Scientist: The target is the DUF6673 domain-containing protein from Amedibacillus dolichus, with this sequence: MSQFKIPQWEVNGMKLPFDFDDADTMDRYMEAIMQLQEDAKNIATEGTRADEIRSYCALFDKMYDHIFGAGTADKIFEGRKNIRLYDKTYDDFIGFVKRCRMQTQQAMMNKVNKYSGKRNQQKRNFH
The starting antibody Fv, heavy chain H: and light chain L:, each numbered straight along the chain as shown: VH: EVQLLESGGGLVQPGGSLRLSCAASGFRFHLSFMSWVRQAPGKGLEWVSAIKGYGGTIYYADSVKGRFTISRDNSKNTLYLQMNSLRAEDTAVYYCAKVSKFFDNIEFWGQGTLVTVSS VL: DIQMTQSPSSLSASVGDRVTITCRASQSTFSDLNWYQQKPGKAPKLLIYAASILQSGVPSRFSGSGSGTDFTLTISSLQPEDFATYYCQQSFSTSWTFGQGTKVEIK

Co-folded model of the target and the binder:
């Protein structure tokens, strides 16, 4: 069995590595989510329904490209600009990130229990 | 300017029903993540339910699951809470809430509407 | 459910005091922790989200810190308008929970 496996977000037939133990990756993730929140304040208020949809989708394209690298959003969505698809994909991504947090916490608890022999230590939380 | 205006609260007997409404303005309601939070008199805050925009994923607290139904009408910019089989412990001020879906915090709250369940 | 326990339940303080309120989660919420202020008869107001990020329009005397299970809200110099009840809330799980509240009163 592999001892050290970088989590992979599986989306549209791809596996995108997300190294939850890498500081630069976590910085990019936080920066991307903060920028997404700020940019969402300025979704197009003029123009057609299609302009609104494109403006909305562009926010997420920027986020995925920031986290995973340029061109990532194009591979995920293949040119589709659909609000429901983007919302569902974002929910799936956030669900994946939450699972990474839980798996990392469980792995740390298993190591603490193995070496301690007693439950004298507080749980450790990782970012 | 974001505004959330609740209505539909009142006095109801145990086992009764009420429907709460929240009229929303000042933001793109159809894209928003919305929630209901309640506060019993003299008590703390309790999350009740939430609904996402498109896709409409719905969440309930265990205490209300099966009795309450959250819904939205995006054409009317209105959030609803249908409350059935009401109990004394459902007595509370019910707040309409706009949720930031990026950090899952309640960024705007309505003024609240009081629901009293009493014989 | 993740239980959130605030300390203290109430405190008395004077204008200008440094006030510290703590929040402890029964299991890790990582940084998915929000702080709200509520004045009597009013709706709550968001102060801090993601444990440490100040909401737009909130005075810089408010700050948040912590991660995992232990979190702190600090008011560096208490003002007359800060006498209120403060709630922490975790948003990590799909079932959100609030702390029981901390009432900050005039000494």
């Amino acid at each position: 069995m592999s001892q050290f496996k970088i989590p992979q977000w599986e989306v549209n037939g791809m596996k995108l590595p997300f190294d939850f133990d890498d500081a630069d990756t976590m910085d990019r993730y936080m920066e991307a989510i903060m920028q997404l929140q700020e940019d969402a304040k300025n979704i197009a208020t003029e123009g057609t329904r299609a302009d609104e949809i494109r403006s909305y989708c562009a926010l997420f394209d920027k986020m995925y490209d920031h986290i995973f690298g340029a061109g990532t959003a194009d591979k995920i969505f293949e040119g589709r600009k659909n609000i429901r698809l983007y919302d569902k994909t974002y929910d799936d991504f956030i669900g994946f990130v939450k699972r990474c947090r839980m798996q990392t916490q469980q792995a740390m608890m298993n190591k603490v229990n193995k070496y301690s022999g007693k439950r004298n230590q507080q749980k450790r939380n990782f970012h | 300017e974001v505004q959330l205006l609740e209505s539909g609260g009142g006095l109801v007997q145990p086992g009764g029903s009420l429907r709460l409404s929240c009229a929303a303005s000042g933001f793109r309601f159809h894209l928003s993540f919305m929630s209901w939070v309640r506060q019993a008199p003299g008590k703390g805050l309790e999350w009740v339910s939430a609904i996402k925009g498109y896709g409409g994923t719905i969440y309930y607290a265990d205490s209300v699951k099966g009795r309450f139904t959250i819904s939205r009408d995006n054409s009317k910019n209105t959030l609803y809470l249908q409350m059935n089989s009401l109990r004394a412990e459902d007595t509370a001020v019910y707040y309409c809430a706009k949720v930031s879906k990026f950090f899952d915090n309640i960024e705007f709250w309505g003024q609240g509407t009081l629901v009293t369940v009493s014989s | 459910d993740i239980q959130m326990t605030q300390s203290p339940s109430s405190l008395s303080a004077s204008v200008g005091d440094r006030v510290t309120i703590t929040c402890r989660a029964s299991q890790s919420t990582f940084s998915d922790l929000n702080w709200y202020q509520q004045k009597p008869g009013k709706a709550p107001k968001l102060l801090i989200y993601a444990a440490s990020i100040l909401q737009s329009g909130v005075p810089s005397r408010f700050s948040g810190s912590g991660s995992g299970t232990d979190f702190t809200l600090t008011i560096s110099s208490l003002q007359p308008e800060d006498f209120a009840t403060y709630y922490c809330q975790q948003s990590f799980s799909t079932s959100w929970t609030f702390g029981q509240g901390t009432k900050v009163e005039i000494k």
Structures and effects alike are computed, not measured: each effect comes from comparing the interface scores a structure prediction model gives before and after a change.
The first mutant carries H:Arg28Trp in CDR-H1 and L:Phe92Val in CDR-L3. In the template, H:Arg28 forms a salt bridge with the target's Glu52, hydrogen-bonds to the backbone of Ala44 and rests on Thr45. L:Phe92 lies against the target's Lys98, Arg101 and Met102, and its backbone hydrogen-bonds to Lys98. How does this mutant compare with the template in binding?

Colleague: It is predicted to bind comparably, so the template stays as it is. H:Trp28 lies against the target's Ile43, Glu52 and Tyr56, while L:Val92 has no lasting contact. The salt bridge to Glu52 is gone without a visible cost, which suggests it isn't decisive, though the second mutation blurs that reading.

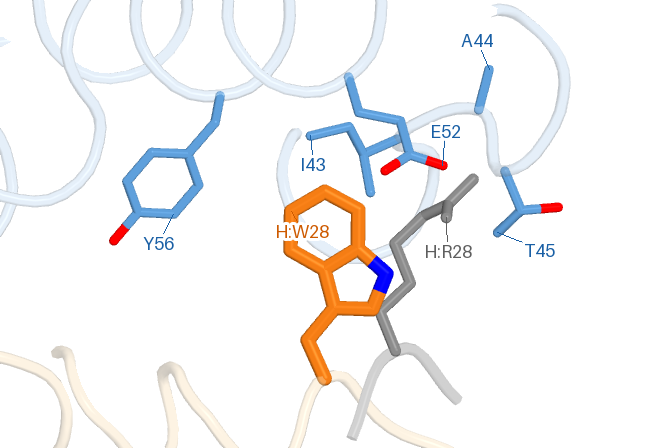
Close-up of H:Arg28Trp with the target's Ile43, Ala44, Thr45, Glu52 and Tyr56; the old side chain is gray, the new one orange and the target's residues blue. Dashes in these pictures mark polar contacts in a single prediction; the text goes by what most predictions agree on, which may be fewer bonds.

Scientist: Next, H:Lys101Phe in CDR-H3 with L:Ser31Ala in CDR-L1. H:Lys101 pairs its positive charge with the target's Asp87 and hydrogen-bonds to Tyr56. L:Ser31 has no steady contact. Does the binder attach better than before?

Colleague: No, it is predicted to attach far less well, and the template is kept. The model doesn't settle on a reliable arrangement, so there are no new contacts to read. A likely factor is that phenylalanine has no charge to offer Asp87. L:Ser31Ala came along too, so the blame can't be assigned with certainty.

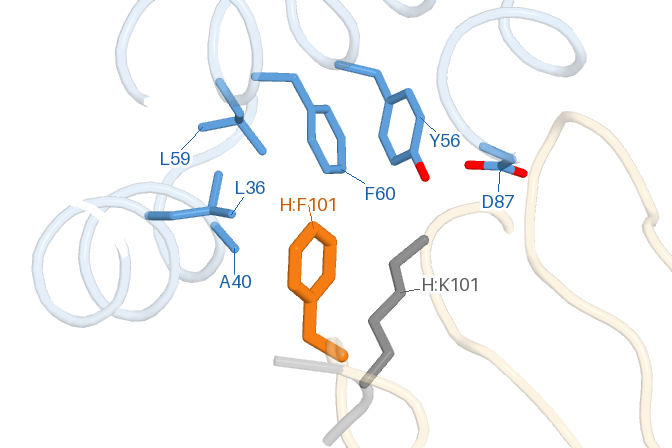
Close-up of H:Lys101Phe with the target's Leu36, Ala40, Tyr56, Leu59, Phe60 and Asp87.

Scientist: What does H:Ser100Ala in CDR-H3, together with L:Phe92Arg in CDR-L3, do to binding? H:Ser100 hydrogen-bonds to the target's Gln37, and L:Phe92 still covers Lys98, Arg101 and Met102.

Colleague: It is expected to weaken binding severely, so neither mutation is carried forward. Again the modelled placement is too uncertain to give contacts. L:Arg92 would bring a positive charge towards Lys98 and Arg101, which are also positive, and alanine can't replace the serine's hydrogen bond. Either could contribute; the pair doesn't separate them.

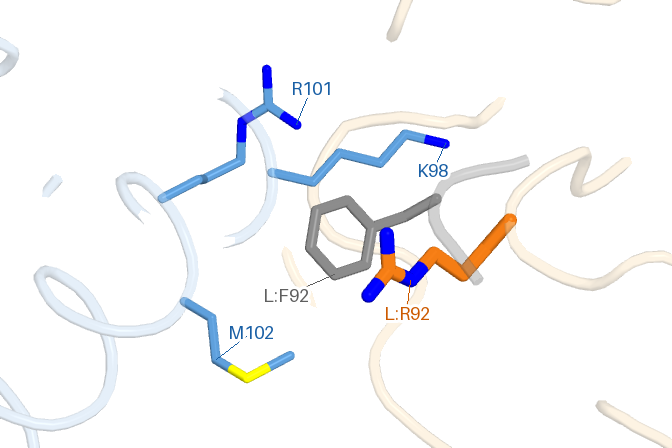
Close-up of L:Phe92Arg with the target's Lys98, Arg101 and Met102.

Scientist: What's the verdict on H:Phe102Trp in CDR-H3 with L:Tyr49Phe in the light-chain framework? H:Phe102 sits among the target's Leu36, Gln37, Ala40, Phe60 and Tyr90. L:Tyr49 hydrogen-bonds to Gln37.

Colleague: Neutral: predicted binding is unchanged, and the template stands. H:Trp102 keeps all five neighbours. L:Phe49 lacks the hydroxyl, so the hydrogen bond disappears and only a faint contact with Met34 and Gln37 is left. Keeping a large aromatic side chain at H:102 probably helps preserve the fit.

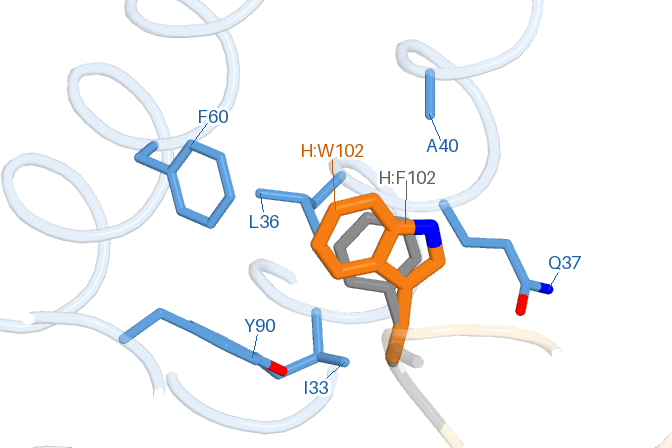
Close-up of H:Phe102Trp with the target's Ile33, Leu36, Gln37, Ala40, Phe60 and Tyr90.

Scientist: Now H:Gly55Asn in CDR-H2 and H:Asp104Leu in CDR-H3. Both old residues are marginal: H:Gly55 grazes the target's Arg84, and H:Asp104 grazes Lys98. How does the mutant compare with the template?

Colleague: It is predicted to bind worse, so the template is unchanged. H:Asn55 loses even the slight contact, H:Leu104 still only grazes Lys98, and the whole binder shifts in its modelled position. Leucine gives up a negative charge near a positive lysine, which may matter, but the contacts are too thin to explain the result or to divide it between the two.

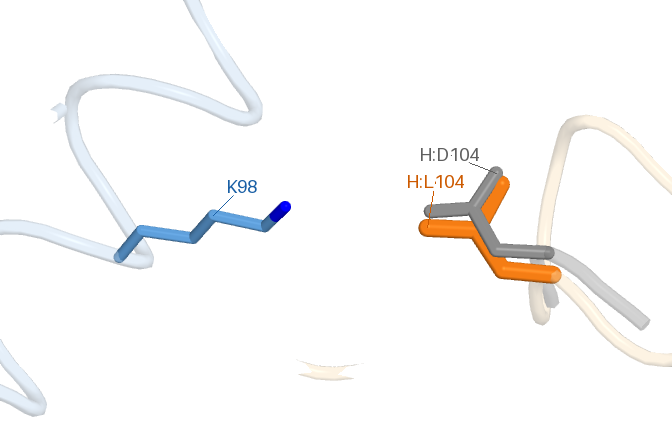
Close-up of H:Asp104Leu with the target's Lys98.

Scientist: Back to H:101, this time H:Lys101Arg, alongside L:Phe92Trp. The lysine has its salt bridge with the target's Asp87 and its hydrogen bond to Tyr56; the phenylalanine has its contacts with Lys98, Arg101 and Met102. Does the binder attach better than before?

Colleague: Yes, it is predicted to attach better, and both mutations enter the template. H:Arg101 keeps the partners of the lysine, adds a salt bridge with Asp91 and lies against Tyr90. L:Trp92 touches Lys98 and Met102, without the earlier backbone hydrogen bond. The arginine's extra charge pairing is a plausible source of the gain, though no mutant tests it alone.

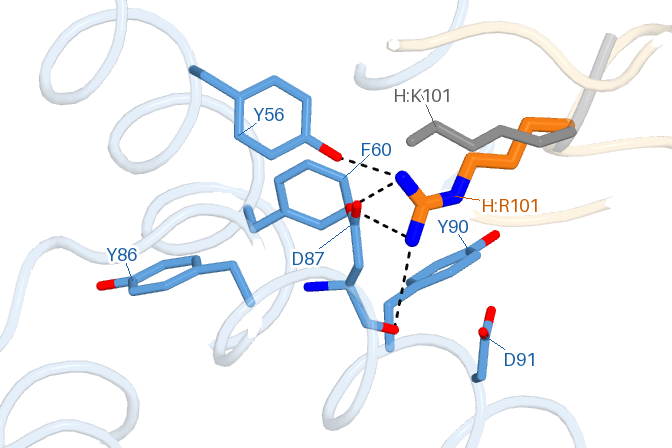
Close-up of H:Lys101Arg with the target's Tyr56, Phe60, Tyr86, Asp87, Tyr90 and Asp91.

Scientist: With those in place, what does H:Gly53Ala in CDR-H2 plus H:Phe102Tyr in CDR-H3 do to binding? H:Gly53 has no steady contact, and H:Phe102 is still surrounded by the target's Leu36, Gln37, Ala40, Phe60 and Tyr90.

Colleague: It is predicted to strengthen binding, so both mutations join the template. Yet H:Tyr102 has the same five neighbours as the phenylalanine, and H:Ala53 still touches nothing steadily. Nearby, H:Leu31 gains contact with Ile83 and H:Lys52 a salt bridge with Asp91, while H:Tyr54 loses contact with Asp87. The contacts at the mutated positions don't explain the gain.

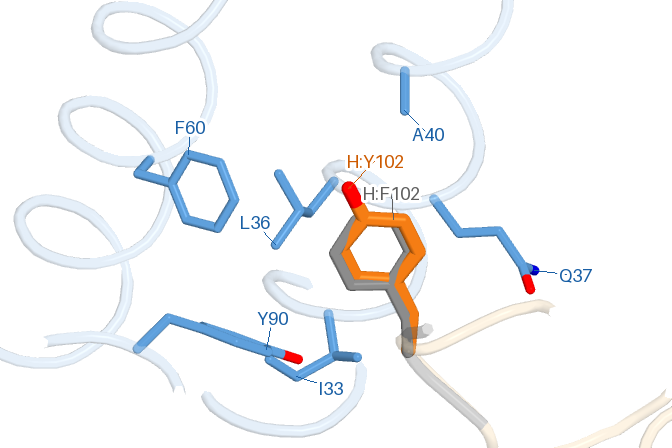
Close-up of H:Phe102Tyr with the target's Ile33, Leu36, Gln37, Ala40, Phe60 and Tyr90.

Scientist: What's the verdict on H:Leu31Met in CDR-H1 with H:Ser100Ile in CDR-H3? H:Leu31 lies against the target's Tyr56 and Ile83, and H:Ser100 hydrogen-bonds to Gln37.

Colleague: Unfavourable, with much weaker binding predicted; the template is kept. H:Met31 holds on to Tyr56 but loses Ile83. H:Ile100 rests against Gln37 without the hydrogen bond. An apolar side chain facing the polar Gln37 is a reasonable suspect, but H:Leu31Met may share in the loss.

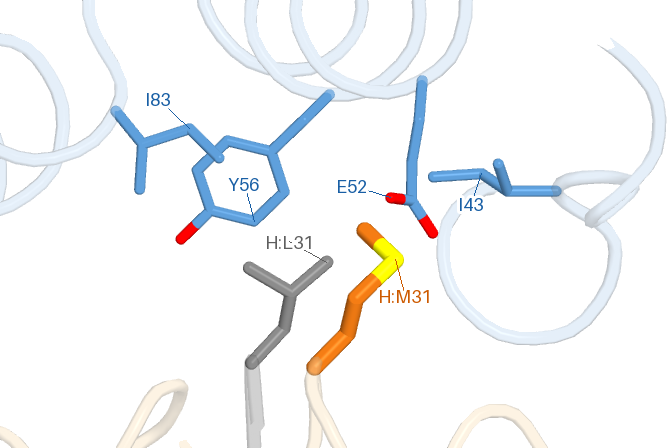
Close-up of H:Leu31Met with the target's Ile43, Glu52, Tyr56 and Ile83.

Scientist: Next, H:Arg28Ile in CDR-H1 and H:Tyr59Arg in CDR-H2. H:Arg28 now touches the target's Ile43, Ala44, Thr45 and Glu52, with hydrogen bonds to the backbone of Ala44 and Thr45 and a salt bridge with Glu52. H:Tyr59 has no steady contact. How does the mutant compare with the template?

Colleague: It is predicted to bind about equally well, so the template remains. H:Ile28 keeps only Ile43 and Thr45, and H:Arg59 finds no steady partner. As with tryptophan at H:28, losing the charge pair with Glu52 brings no evident penalty, which suggests that this position is tolerant.

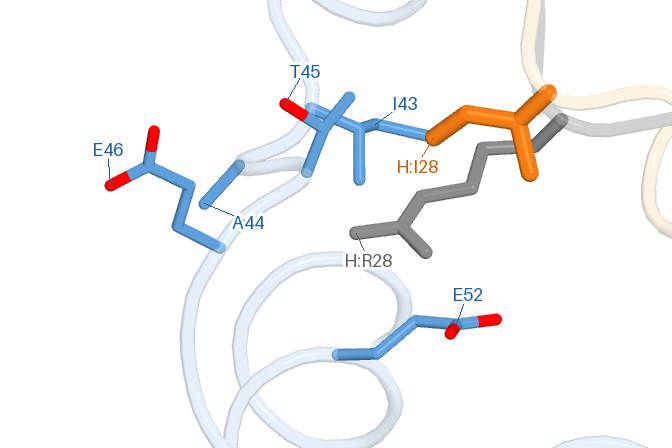
Close-up of H:Arg28Ile with the target's Ile43, Ala44, Thr45, Glu46 and Glu52.

Scientist: Does the binder attach better after H:Tyr54Ile in CDR-H2 and H:Ser100Asn in CDR-H3? H:Tyr54 lies against the target's Ile83, and H:Ser100 has its hydrogen bond to Gln37.

Colleague: Yes, better attachment is predicted, and both mutations are carried forward. H:Ile54 reaches Tyr56, Ile83, Arg84 and Asp87, although H:Leu31 loses Ile83. H:Asn100 keeps the hydrogen bond to Gln37. The broader contact of the apolar isoleucine may help, as may a polar side chain retained at H:100; their shares are unknown.

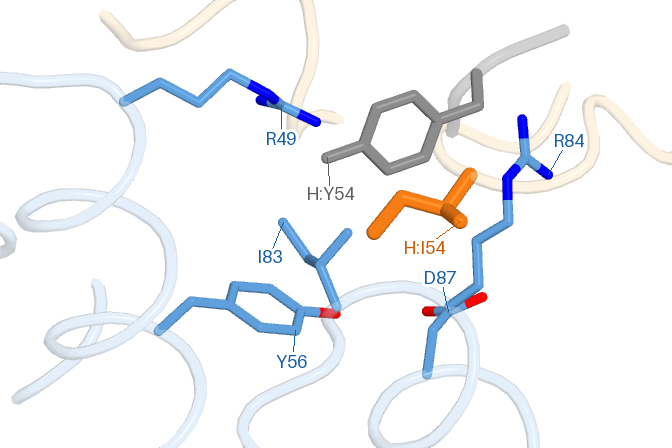
Close-up of H:Tyr54Ile with the target's Arg49, Tyr56, Ile83, Arg84 and Asp87.

Scientist: On the light chain, what does L:Ser28His in CDR-L1 with L:Trp92Tyr in CDR-L3 do to binding? L:Ser28 only brushes the target's Gln105, while L:Trp92 covers Lys98, Arg101 and Met102.

Colleague: Nothing notable; binding is predicted to hold steady, and the template doesn't change. L:His28 makes fuller contact with Gln105, while L:Tyr92 keeps Arg101 and Met102 but drops Lys98. One modest gain may offset one modest loss, and tyrosine is still aromatic.

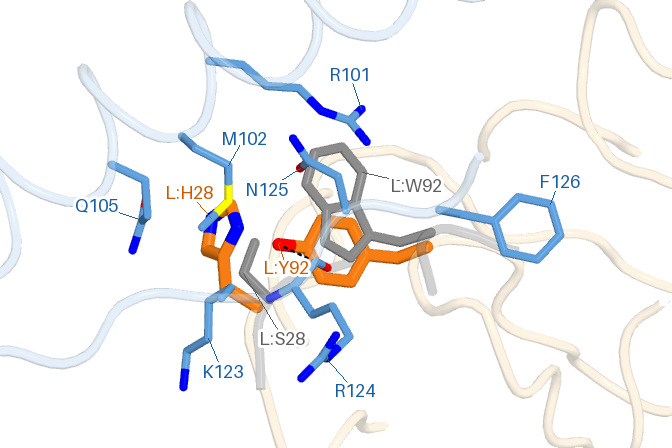
Close-up of L:Trp92Tyr and L:Ser28His with the target's Arg101, Met102, Gln105, Lys123, Arg124, Asn125 and Phe126.

Scientist: What's the verdict on H:Tyr102Phe in CDR-H3, paired with L:Phe30Tyr in CDR-L1? H:Tyr102 has the target's Leu36, Gln37, Ala40, Phe60 and Tyr90 around it; L:Phe30 lies against Arg101, Met102 and Gln105.

Colleague: Neutral: no change in binding is predicted, so the template stays. H:Phe102 has the same five neighbours. L:Tyr30 keeps its three and adds a hydrogen bond to Gln105. This suggests the hydroxyl at H:102 isn't essential, unless the new hydrogen bond at L:30 is compensating for its loss.

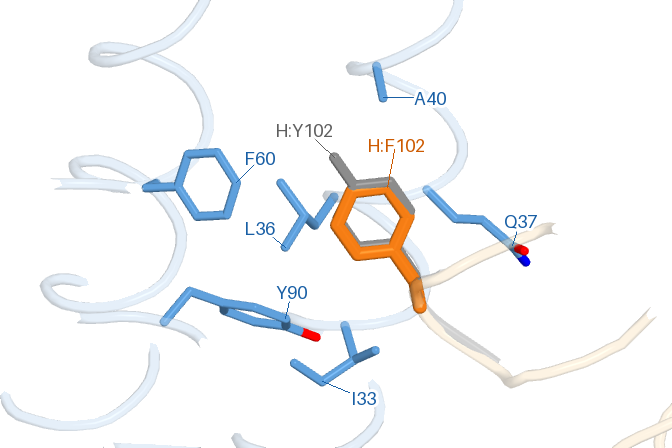
Close-up of H:Tyr102Phe with the target's Ile33, Leu36, Gln37, Ala40, Phe60 and Tyr90.

Scientist: Then H:Arg28Thr in CDR-H1 with H:Tyr102Trp in CDR-H3. H:Arg28 has its salt bridge with the target's Glu52, hydrogen bonds to the backbone of Ile43 and Ala44, and contact with Ile43 and Thr45. H:Tyr102 is in the same five-residue setting. How does this one compare with the template?

Colleague: Comparable binding is predicted, and the template is retained. H:Thr28 touches only Thr45, and H:Trp102 keeps all five neighbours, although the binder's modelled position shifts. The shared aromatic character of tyrosine and tryptophan probably helps H:102 tolerate the swap.

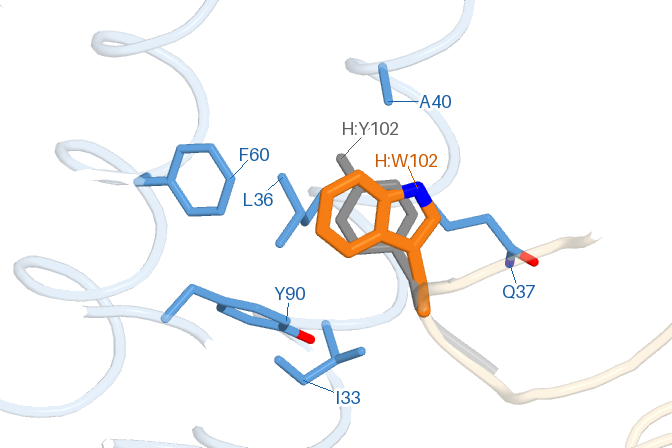
Close-up of H:Tyr102Trp with the target's Ile33, Leu36, Gln37, Ala40, Phe60 and Tyr90.

Scientist: And H:Tyr102Arg in CDR-H3 with L:Phe30Trp in CDR-L1? The old residues have the contacts already described: the five around H:Tyr102, and Arg101, Met102 and Gln105 for L:Phe30. Does the binder attach better?

Colleague: No, it is predicted to attach far less well, and the template is kept. The model gives no dependable placement, so new contacts can't be described. Arginine puts a charge where an aromatic side chain sat among largely apolar neighbours, a likely problem. The bulkier L:Trp30 could also contribute.

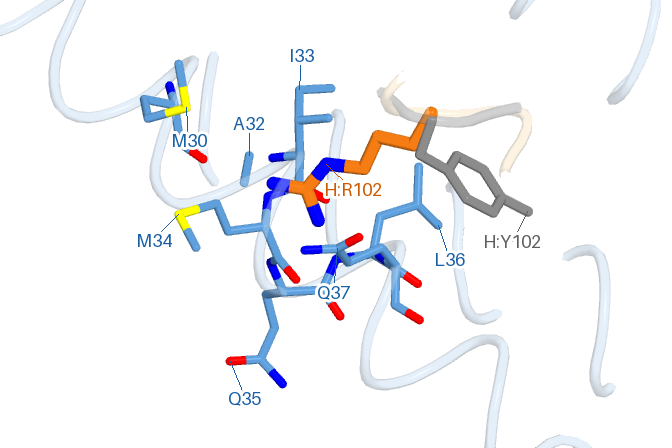
Close-up of H:Tyr102Arg, laid onto the earlier design's pose, with the target's Met30, Ala32, Ile33, Met34, Gln35, Leu36 and Gln37.

Scientist: Which design is the best overall?

Colleague: The template as it now stands, with H:Ala53, H:Ile54, H:Asn100, H:Arg101, H:Tyr102 and L:Trp92. It is predicted to bind far better than the start. Its sequence: VH: EVQLLESGGGLVQPGGSLRLSCAASGFRFHLSFMSWVRQAPGKGLEWVSAIKAIGGTIYYADSVKGRFTISRDNSKNTLYLQMNSLRAEDTAVYYCAKVNRYFDNIEFWGQGTLVTVSS VL: DIQMTQSPSSLSASVGDRVTITCRASQSTFSDLNWYQQKPGKAPKLLIYAASILQSGVPSRFSGSGSGTDFTLTISSLQPEDFATYYCQQSWSTSWTFGQGTKVEIK

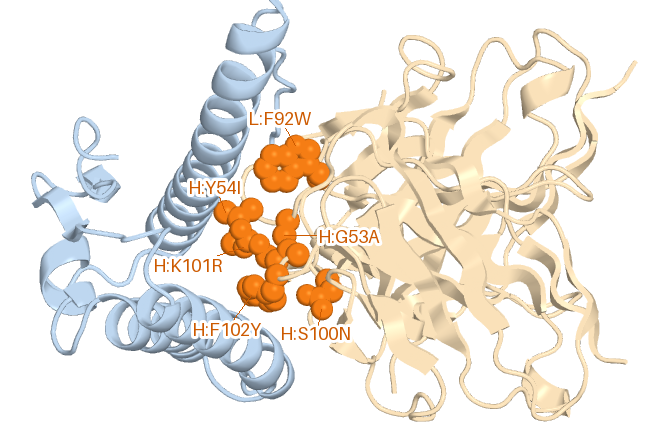
The whole final complex, with the target in pale blue, the binder in pale orange and the side chains that differ from the start as orange spheres.

Scientist: What does this target want from a binder?

Colleague: The predictions favor a heavy-chain centre built on CDR-H3. At H:101, they favor a positive side chain facing Asp87, Asp91 and Tyr56; arginine came with a gain, phenylalanine with a large loss. At H:102, they favor an aromatic one among Leu36, Gln37, Ala40, Phe60 and Tyr90. Phenylalanine, tyrosine and tryptophan all serve, whereas arginine came with a large loss. At H:100, a side chain that can hydrogen-bond to Gln37 looks best: serine and asparagine fit, while alanine and isoleucine appeared only in much weaker mutants.

Scientist: And around that centre?

Colleague: At H:54, isoleucine looks suited to the patch around Ile83 and Tyr56. H:28 is forgiving: arginine, tryptophan, isoleucine and threonine come out about level. On the light chain, L:92 accepts aromatic residues and even valine, but arginine beside Lys98 and Arg101 is best avoided. L:30 accepts phenylalanine or tyrosine; tryptophan is doubtful. H:Phe103, against Met30, Ile33, Met34 and Gln37, and L:Asp32, paired with Arg101, also contribute contacts, but neither was varied. Since every mutant paired two mutations, these lessons are leanings, not proofs, and whether any of these designs really binds is unknown.